Side-chain swaps in a nanobody against an NmrA-like domain

This site on an NmrA-like domain from Pentapetalae poses a mixed chemical problem. A helical stretch exposes greasy side chains among polar ones, and beside it runs a strand with backbone groups open to hydrogen bonding. A binder has to cover the nonpolar surface without leaving buried polar atoms unpaired. All structures and outcomes here are computed by modelling, not measured.

Target sequence: MTENSKILIIEVTGNLGHEIAKASLQYSHPTFTLVRDSAFSDPLKSLKLQSLQNFGATLFKGSLEDEASLIEAVKKVDGVICTVSAKQVLDQKLLIKVIKQVGSIRF

Starting nanobody: DVQLVESGGGLVHPGGSLRLSCAASGRTSSINYMGWFRQAPGKDREFVAAISRSNGNTYYADSVQGRFTISRDNDKNSVYLQMNSLKPEDTAVYYCAAFVIESSYYYYRYSLYWGRGTQVTVSS

The predicted pose of the binder on its target:
Amino acid sequence: MTENSKILIIEVTGNLGHEIAKASLQYSHPTFTLVRDSAFSDPLKSLKLQSLQNFGATLFKGSLEDEASLIEAVKKVDGVICTVSAKQVLDQKLLIKVIKQVGSIRF
Amino acid sequence: DVQLVESGGGLVHPGGSLRLSCAASGRTSSINYMGWFRQAPGKDREFVAAISRSNGNTYYADSVQGRFTISRDNDKNSVYLQMNSLKPEDTAVYYCAAFVIESSYYYYRYSLYWGRGTQVTVSS
């Protein structure tokens, strides 16, 4: 793993995901996340996203349910960290498919 | 290119009430949320309340829940903060804020605009 590895972090508006994203930025990783349209309905999520953006995160359009968005995001990064809730564990199957299909993820 | 002007601050006794107002101008059609933050001497600026421009949903910090009420007038691009049961701990400069969410081809960009602030002092 290089010092400048690009990291995609899924679900950064929960407590754990938010802290992992902050740590990634603090360790100087280019840090990316997916933002779905539903995030606009919650100003507390918007504050978390705006904070991460101010620390340097890039906010891609997309979601775990949108295969095209996952493909585009996974192509741009070297690693993926997924911090989904128990309700979303089954949604990881599409992410795993895309990681295999793109083939460039190192961890 | 969103300008925010607060008014309504002042000095009140504990248990008293104040109503803050904030008027937005400029690119106001881009605003997703308006709200209030506050900063007490020697402390970080903290979230107080926000209201959605589109659906009127409200959000409050735990420390003000039940005592403060945020409301809006979309036609005037204004929000109001009714502050009841004021405590000395509510003493701060209160800042109006506007949240703008912009979209490009692949990305979202979140912007936060600030007013100049209005002083609220709660003292015996």

Numbering is sequential along each chain, with no antibody scheme. The nanobody's CDR1, CDR2 and framework meet the target from Phe40 to Leu47, while its long CDR3 loop also lies along the strand from Thr58 to Lys61. Every swap is in the binder, and each variant is compared with the template, the best design so far.

With Tyr59Trp in CDR2 and Phe99Trp in CDR3, the binder likely ranks far above the starting template. Trp59 still covers target Asp42 and Pro43 but loses tyrosine's hydrogen bond to the Ser41 backbone. Where Phe99 touched target Leu47, Trp99 rests on Pro43 and hydrogen-bonds to its backbone, which phenylalanine's ring cannot do. The credit cannot be divided here, and both swaps enter the template.

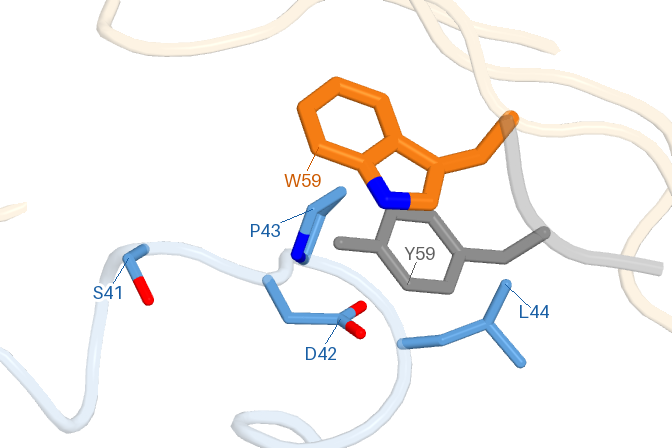
Tyr59Trp beside target Ser41, Asp42 and Pro43, with the old side chain gray, the new one orange and target residues blue. Dashes in these pictures mark polar contacts in a single prediction; some don't hold up in repeat predictions, and the text doesn't count them.

The Tyr108Arg variant is predicted to bind much worse and is dropped. In CDR3, Tyr108 lies against target Val35, Phe40 and Lys61 and hydrogen-bonds to Asp37. Arginine yields no reliable pose in this template, so contacts cannot explain the loss.

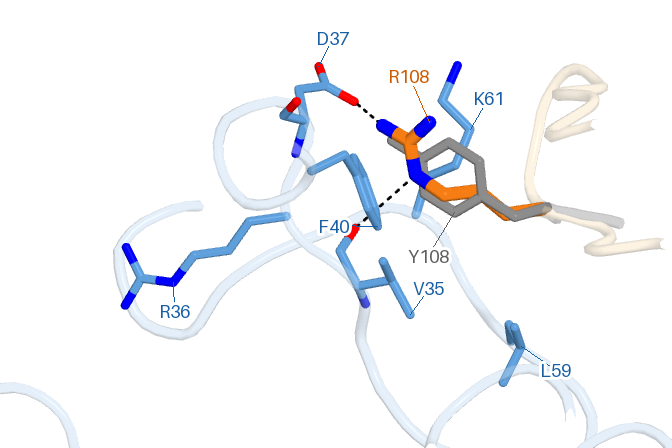
Tyr108Arg with target Val35, Asp37, Phe40 and Lys61.

Trp99Tyr against the template: far weaker, by prediction. The model cannot place this variant with confidence. Tyrosine is also aromatic and can donate a hydrogen bond, so the fit at target Pro43 may depend on tryptophan's particular shape.

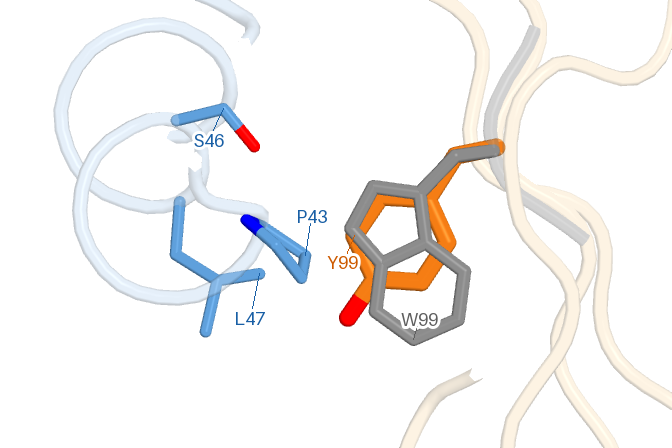
Trp99Tyr with target Pro43, Ser46 and Leu47.

Predicted binding strength for the CDR3 variant Tyr110Val is higher than for the template. Valine gives up tyrosine's hydrogen bond to target Ser46 but keeps the contacts with Phe40 and Gln50 and the backbone bond to Gln53. Binder Ala50 now reaches target Pro43, and binder Leu112 reaches Leu47, suggesting that a compact side chain lets the surfaces settle together. Val110 joins the template.

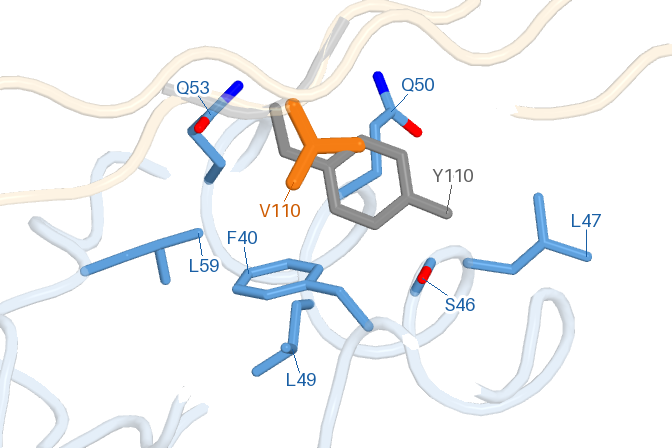
Tyr110Val with target Phe40, Ser46, Gln50 and Gln53.

Relative to the template, Tyr106His with Tyr108Phe leaves the modelled interaction about the same. His106, in CDR3, loses tyrosine's packing on target Phe60 and Glu72. Phe108 loses the hydrogen bond to Asp37 but adds contact with Arg36 and Leu59. Both retain their backbone pairing with the target strand. Gains and losses may cancel, and the template stands.

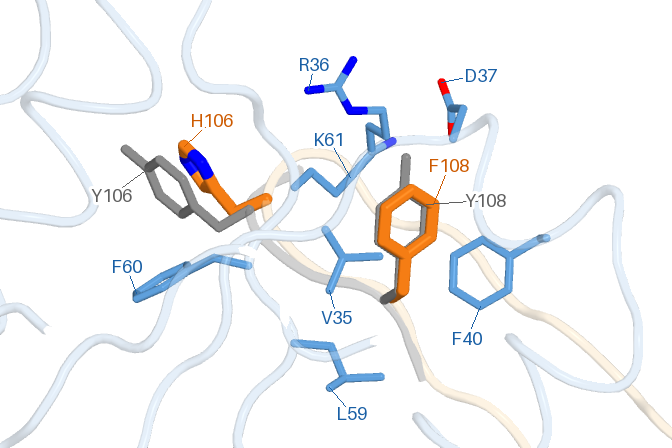
Tyr108Phe and Tyr106His with target Asp37, Leu59, Phe60 and Lys61.

With Tyr105Gly and Tyr108Arg, the binder likely ranks above the template. Tyr105 only grazed target Lys61, and glycine makes no lasting contact. Arg108 replaces a hydrogen bond to target Asp37 with a salt bridge and still lies against Phe40 and Lys61, although binder Ser103 and Ser104 let go of Lys61. Arginine fared badly earlier, so glycine's flexibility, or the Val110 now present, may be what accommodates it. Both swaps are carried forward.

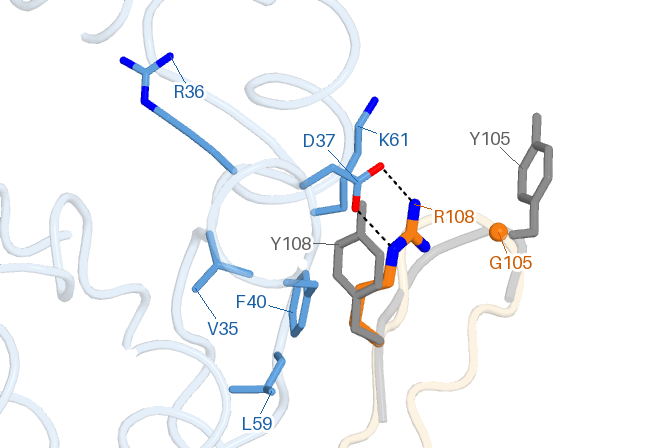
Tyr108Arg and Tyr105Gly with target Asp37, Phe40 and Lys61.

The variant pairing Tyr33Trp in CDR1 with Val110Gln is expected to bind worse and is set aside. Gln110 adds hydrogen bonds to target Ser46 and Gln50. However, Trp33 loses tyrosine's bonds to the target backbone at Phe40 and Ser41, and binder Trp99 leaves Pro43. The new polar contacts apparently do not repay these losses.

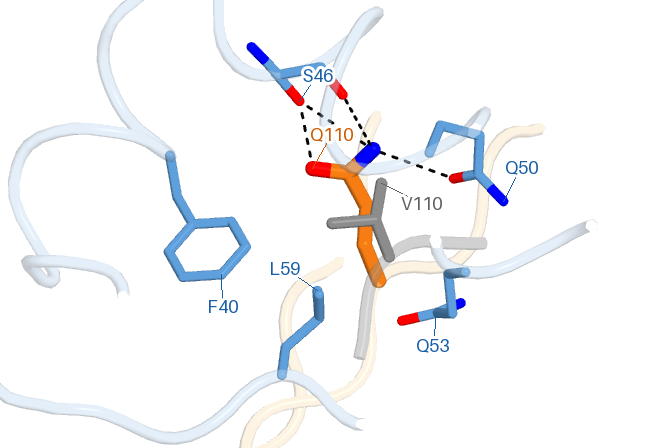
Val110Gln with target Phe40, Ser46, Gln50 and Gln53.

Tyr107Lys plus Arg108Leu versus the template: weaker in the model. The Tyr107 ring in CDR3 covered target Thr58 and Phe60, whereas lysine merely brushes Leu59. Leu108 gains nonpolar contact with target Val35 and Leu59 but cannot pair with Asp37. Either the lost ring or the lost salt bridge could be responsible.

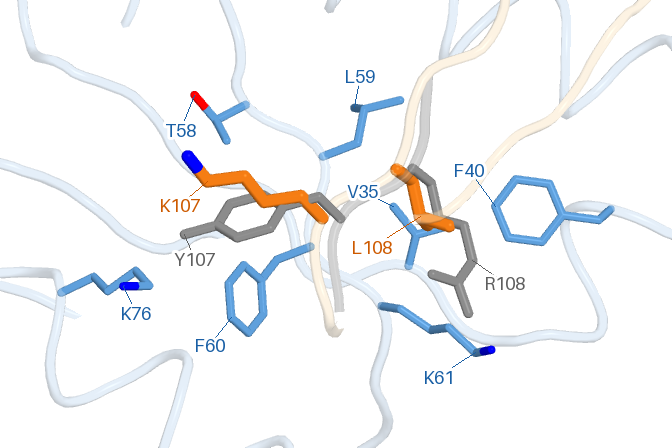
Arg108Leu and Tyr107Lys with target Val35, Thr58, Leu59 and Phe60.

Computed binding strength for Trp99Leu with Val110His is far lower than for the template. Leu99 touches only target Ser46, abandoning Pro43 and Leu47. His110 bonds to the Ser46 backbone and reaches Leu49 and Leu59, but leaves Phe40. The loss is consistent with a need for tryptophan at 99, though histidine may share the blame.

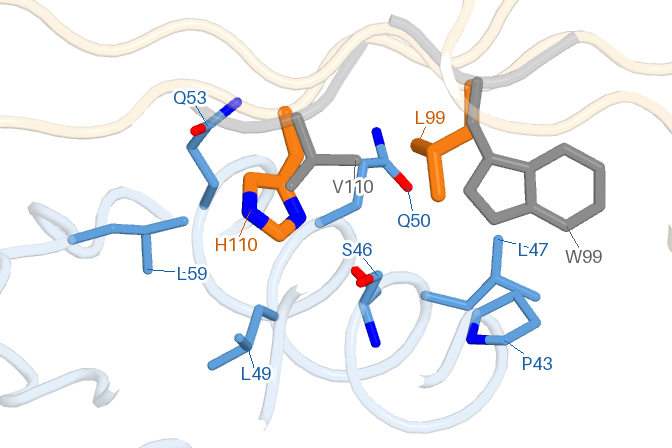
Val110His and Trp99Leu with target Pro43, Ser46, Leu47 and Leu49.

Relative to the template, Ala50Tyr in CDR2 with Arg109Ser in CDR3 weakens the predicted interaction. Position 109 hardly meets the target either way. Tyr50 adds hydrogen bonds to the target backbone at Ser41 and Asp42, but binder Trp59 loses its contact with Pro43 and Trp99 its bond there. The large ring may crowd its neighbors around the proline.

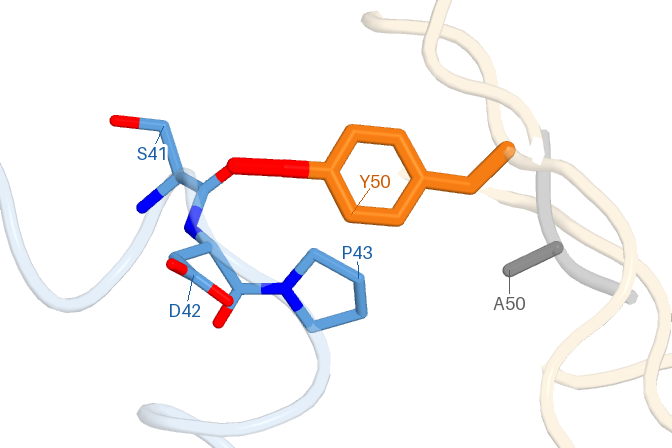
Ala50Tyr with target Ser41, Asp42 and Pro43.

With Tyr106Phe and Val110Arg, the binder likely ranks far below the template. No trustworthy pose emerges, leaving the cause open. Removing a hydroxyl is the milder change, while a long, charged arginine could be hard to fit beside target Phe40.

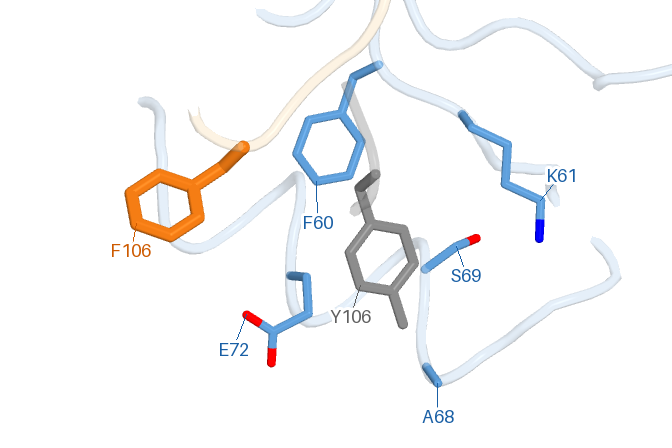
Tyr106Phe with target Phe60, Ser69 and Glu72, the variant laid onto the template's pose.

The Tyr106Lys variant binds worse in the prediction and is not kept. Tyrosine spans target Phe60, Ser69 and Glu72. Lysine retains Phe60 and the backbone pairing with Lys61 and forms a salt bridge with Glu72, but loses Ser69. Water competes for charged groups, so this ion pair may be worth less than a broad ring.

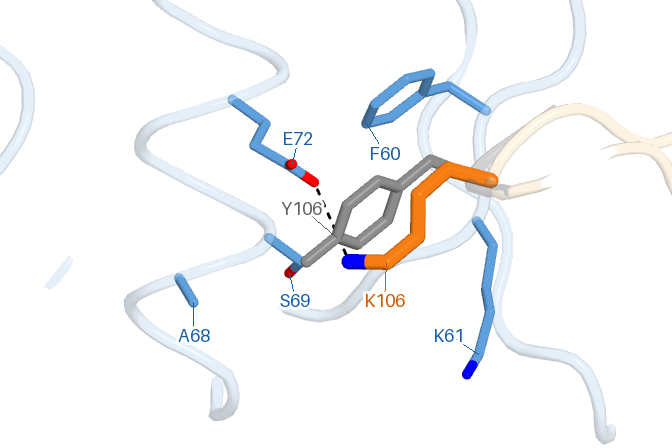
Tyr106Lys with target Phe60, Lys61, Ser69 and Glu72.

Val110Phe compared with the template: predicted to be weaker. The ring keeps target Gln50 and the backbone bond to Gln53, but touches Ser46 in place of Phe40. Both side chains are nonpolar, so size or shape is the likely issue.

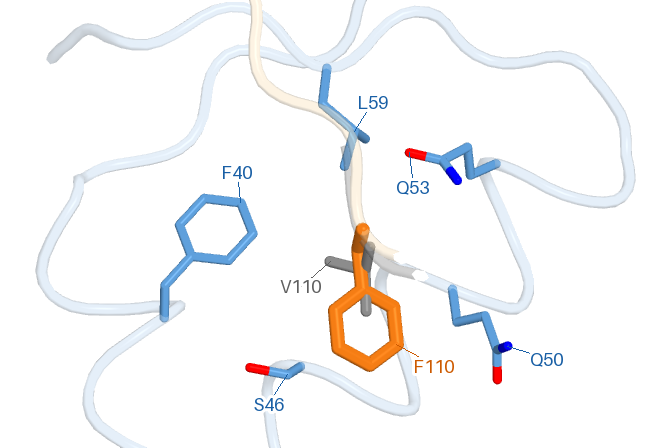
Val110Phe with target Phe40, Ser46 and Gln50.

Modelled binding strength for Trp99Arg with Ile101Leu is much lower than for the template. Leu101, in CDR3, touches target Phe40 just as isoleucine did. Arg99 hydrogen-bonds to target Ser46 and the Phe40 backbone but no longer covers Pro43 or Leu47, and binder Tyr33 loses its own bond to Phe40. Polar contacts seem a poor substitute for the indole ring.

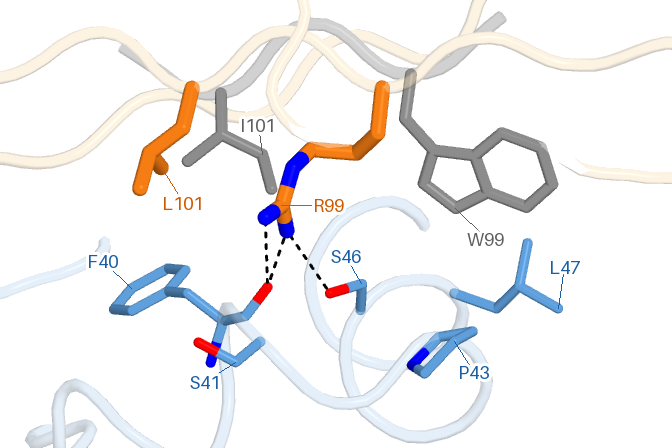
Trp99Arg and Ile101Leu with target Phe40, Pro43, Ser46 and Leu47.

Relative to the template, restoring two starting residues through Trp99Phe and Val110Tyr makes the computed interaction far weaker. Phe99 trades target Pro43 and Leu47 for Ser46, Tyr110 trades Phe40 for Ser46, and binder Leu112 comes off Leu47. The helix's nonpolar side chains appear less well covered.

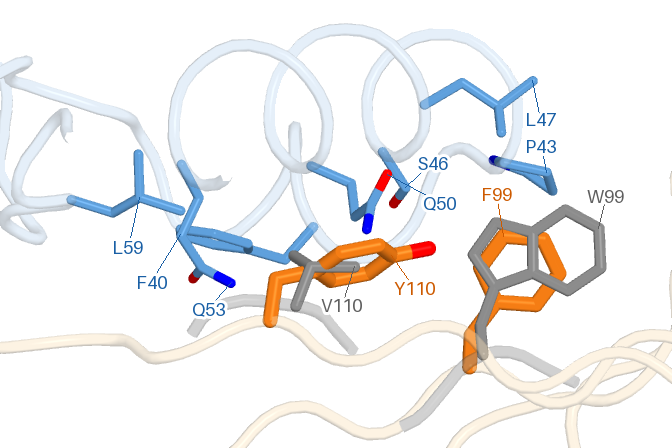
Val110Tyr and Trp99Phe with target Phe40, Pro43, Ser46 and Leu47.

With Leu112Met in CDR3, the binder likely ranks alongside the template. Methionine touches the same target residues, Leu47 and Gln50, with only small shifts nearby. Either nonpolar chain seems to serve, and leucine stays.

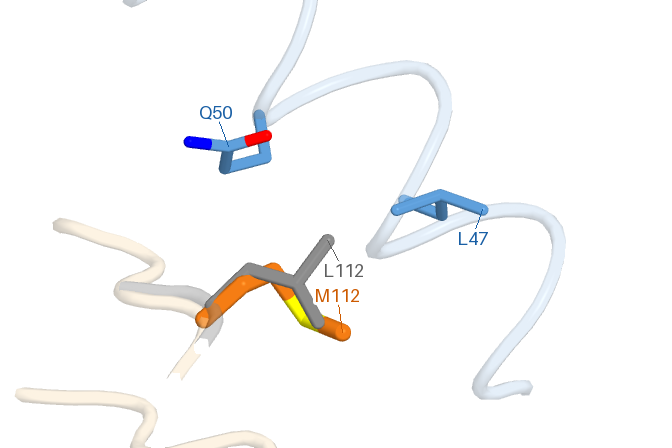
Leu112Met with target Leu47 and Gln50.

The Tyr106Asp and Val110Tyr variant is predicted to bind far worse and is discarded. Asp106 keeps only the backbone pairing with target Lys61 and puts a negative charge near Glu72, which may repel it. Tyr110 spreads onto target Val35, Ser46, Leu49 and Leu59, yet this wider contact does not rescue the pair.

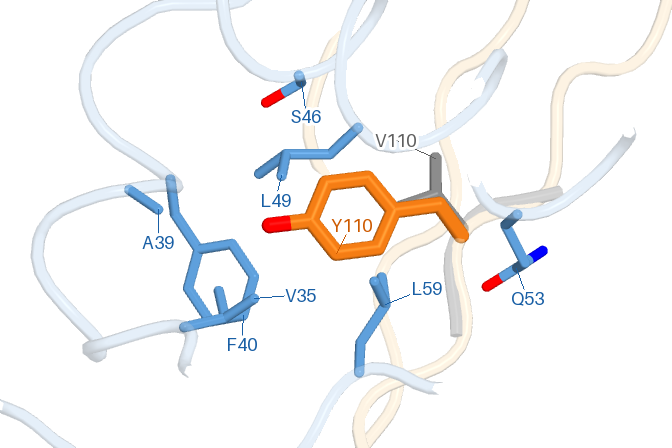
Val110Tyr with target Val35, Phe40, Ser46, Leu49 and Leu59.

Trp99Phe plus Tyr106Ala against the template: weaker, as modelled. Phe99 touches target Ser46 and Leu47 but loses both the packing and the hydrogen bond at Pro43. Ala106 still pairs with the Lys61 backbone but is too short to reach target Phe60, Ser69 or Glu72. Either loss could contribute.

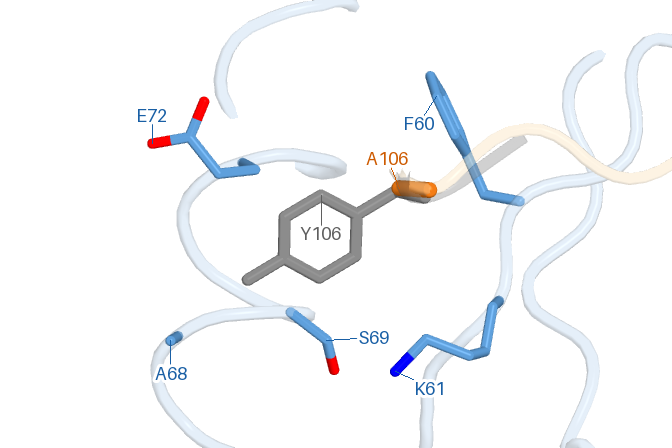
Tyr106Ala with target Phe60, Lys61, Ser69 and Glu72.

The best design overall carries Tyr59Trp, Phe99Trp, Tyr105Gly, Tyr108Arg and Tyr110Val. It has a confidently modelled interface and is predicted to bind far better than the starting nanobody.

Final nanobody: DVQLVESGGGLVHPGGSLRLSCAASGRTSSINYMGWFRQAPGKDREFVAAISRSNGNTWYADSVQGRFTISRDNDKNSVYLQMNSLKPEDTAVYYCAAWVIESSGYYRRVSLYWGRGTQVTVSS

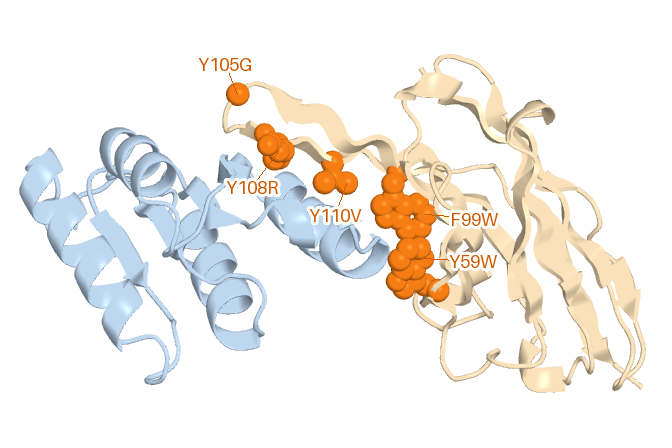
The final complex, with the target pale blue, the binder pale orange and side chains that differ from the start as orange spheres.

Along the target helix, the predictions favor tryptophan at binder position 99, covering Pro43 and Leu47 and bonding to the Pro43 backbone. A compact valine suits 110, against target Phe40 and Gln50, and leucine or methionine suits 112. The preferred design also surrounds target Pro43 with Tyr33, a small Ala50 and Trp59, though none was tested alone.

Along the target strand, the predictions favor backbone pairing from binder positions 106 and 108, with tyrosines at 106 and 107 over Phe60. Arginine at 108 pairs with target Asp37, but is favored only in the company of Gly105 and Val110. The changes to avoid are replacing Trp99, enlarging 110 and putting a charge at 106. An added hydrogen bond or salt bridge is not enough to improve predicted binding when it comes at the expense of well-fitted packing.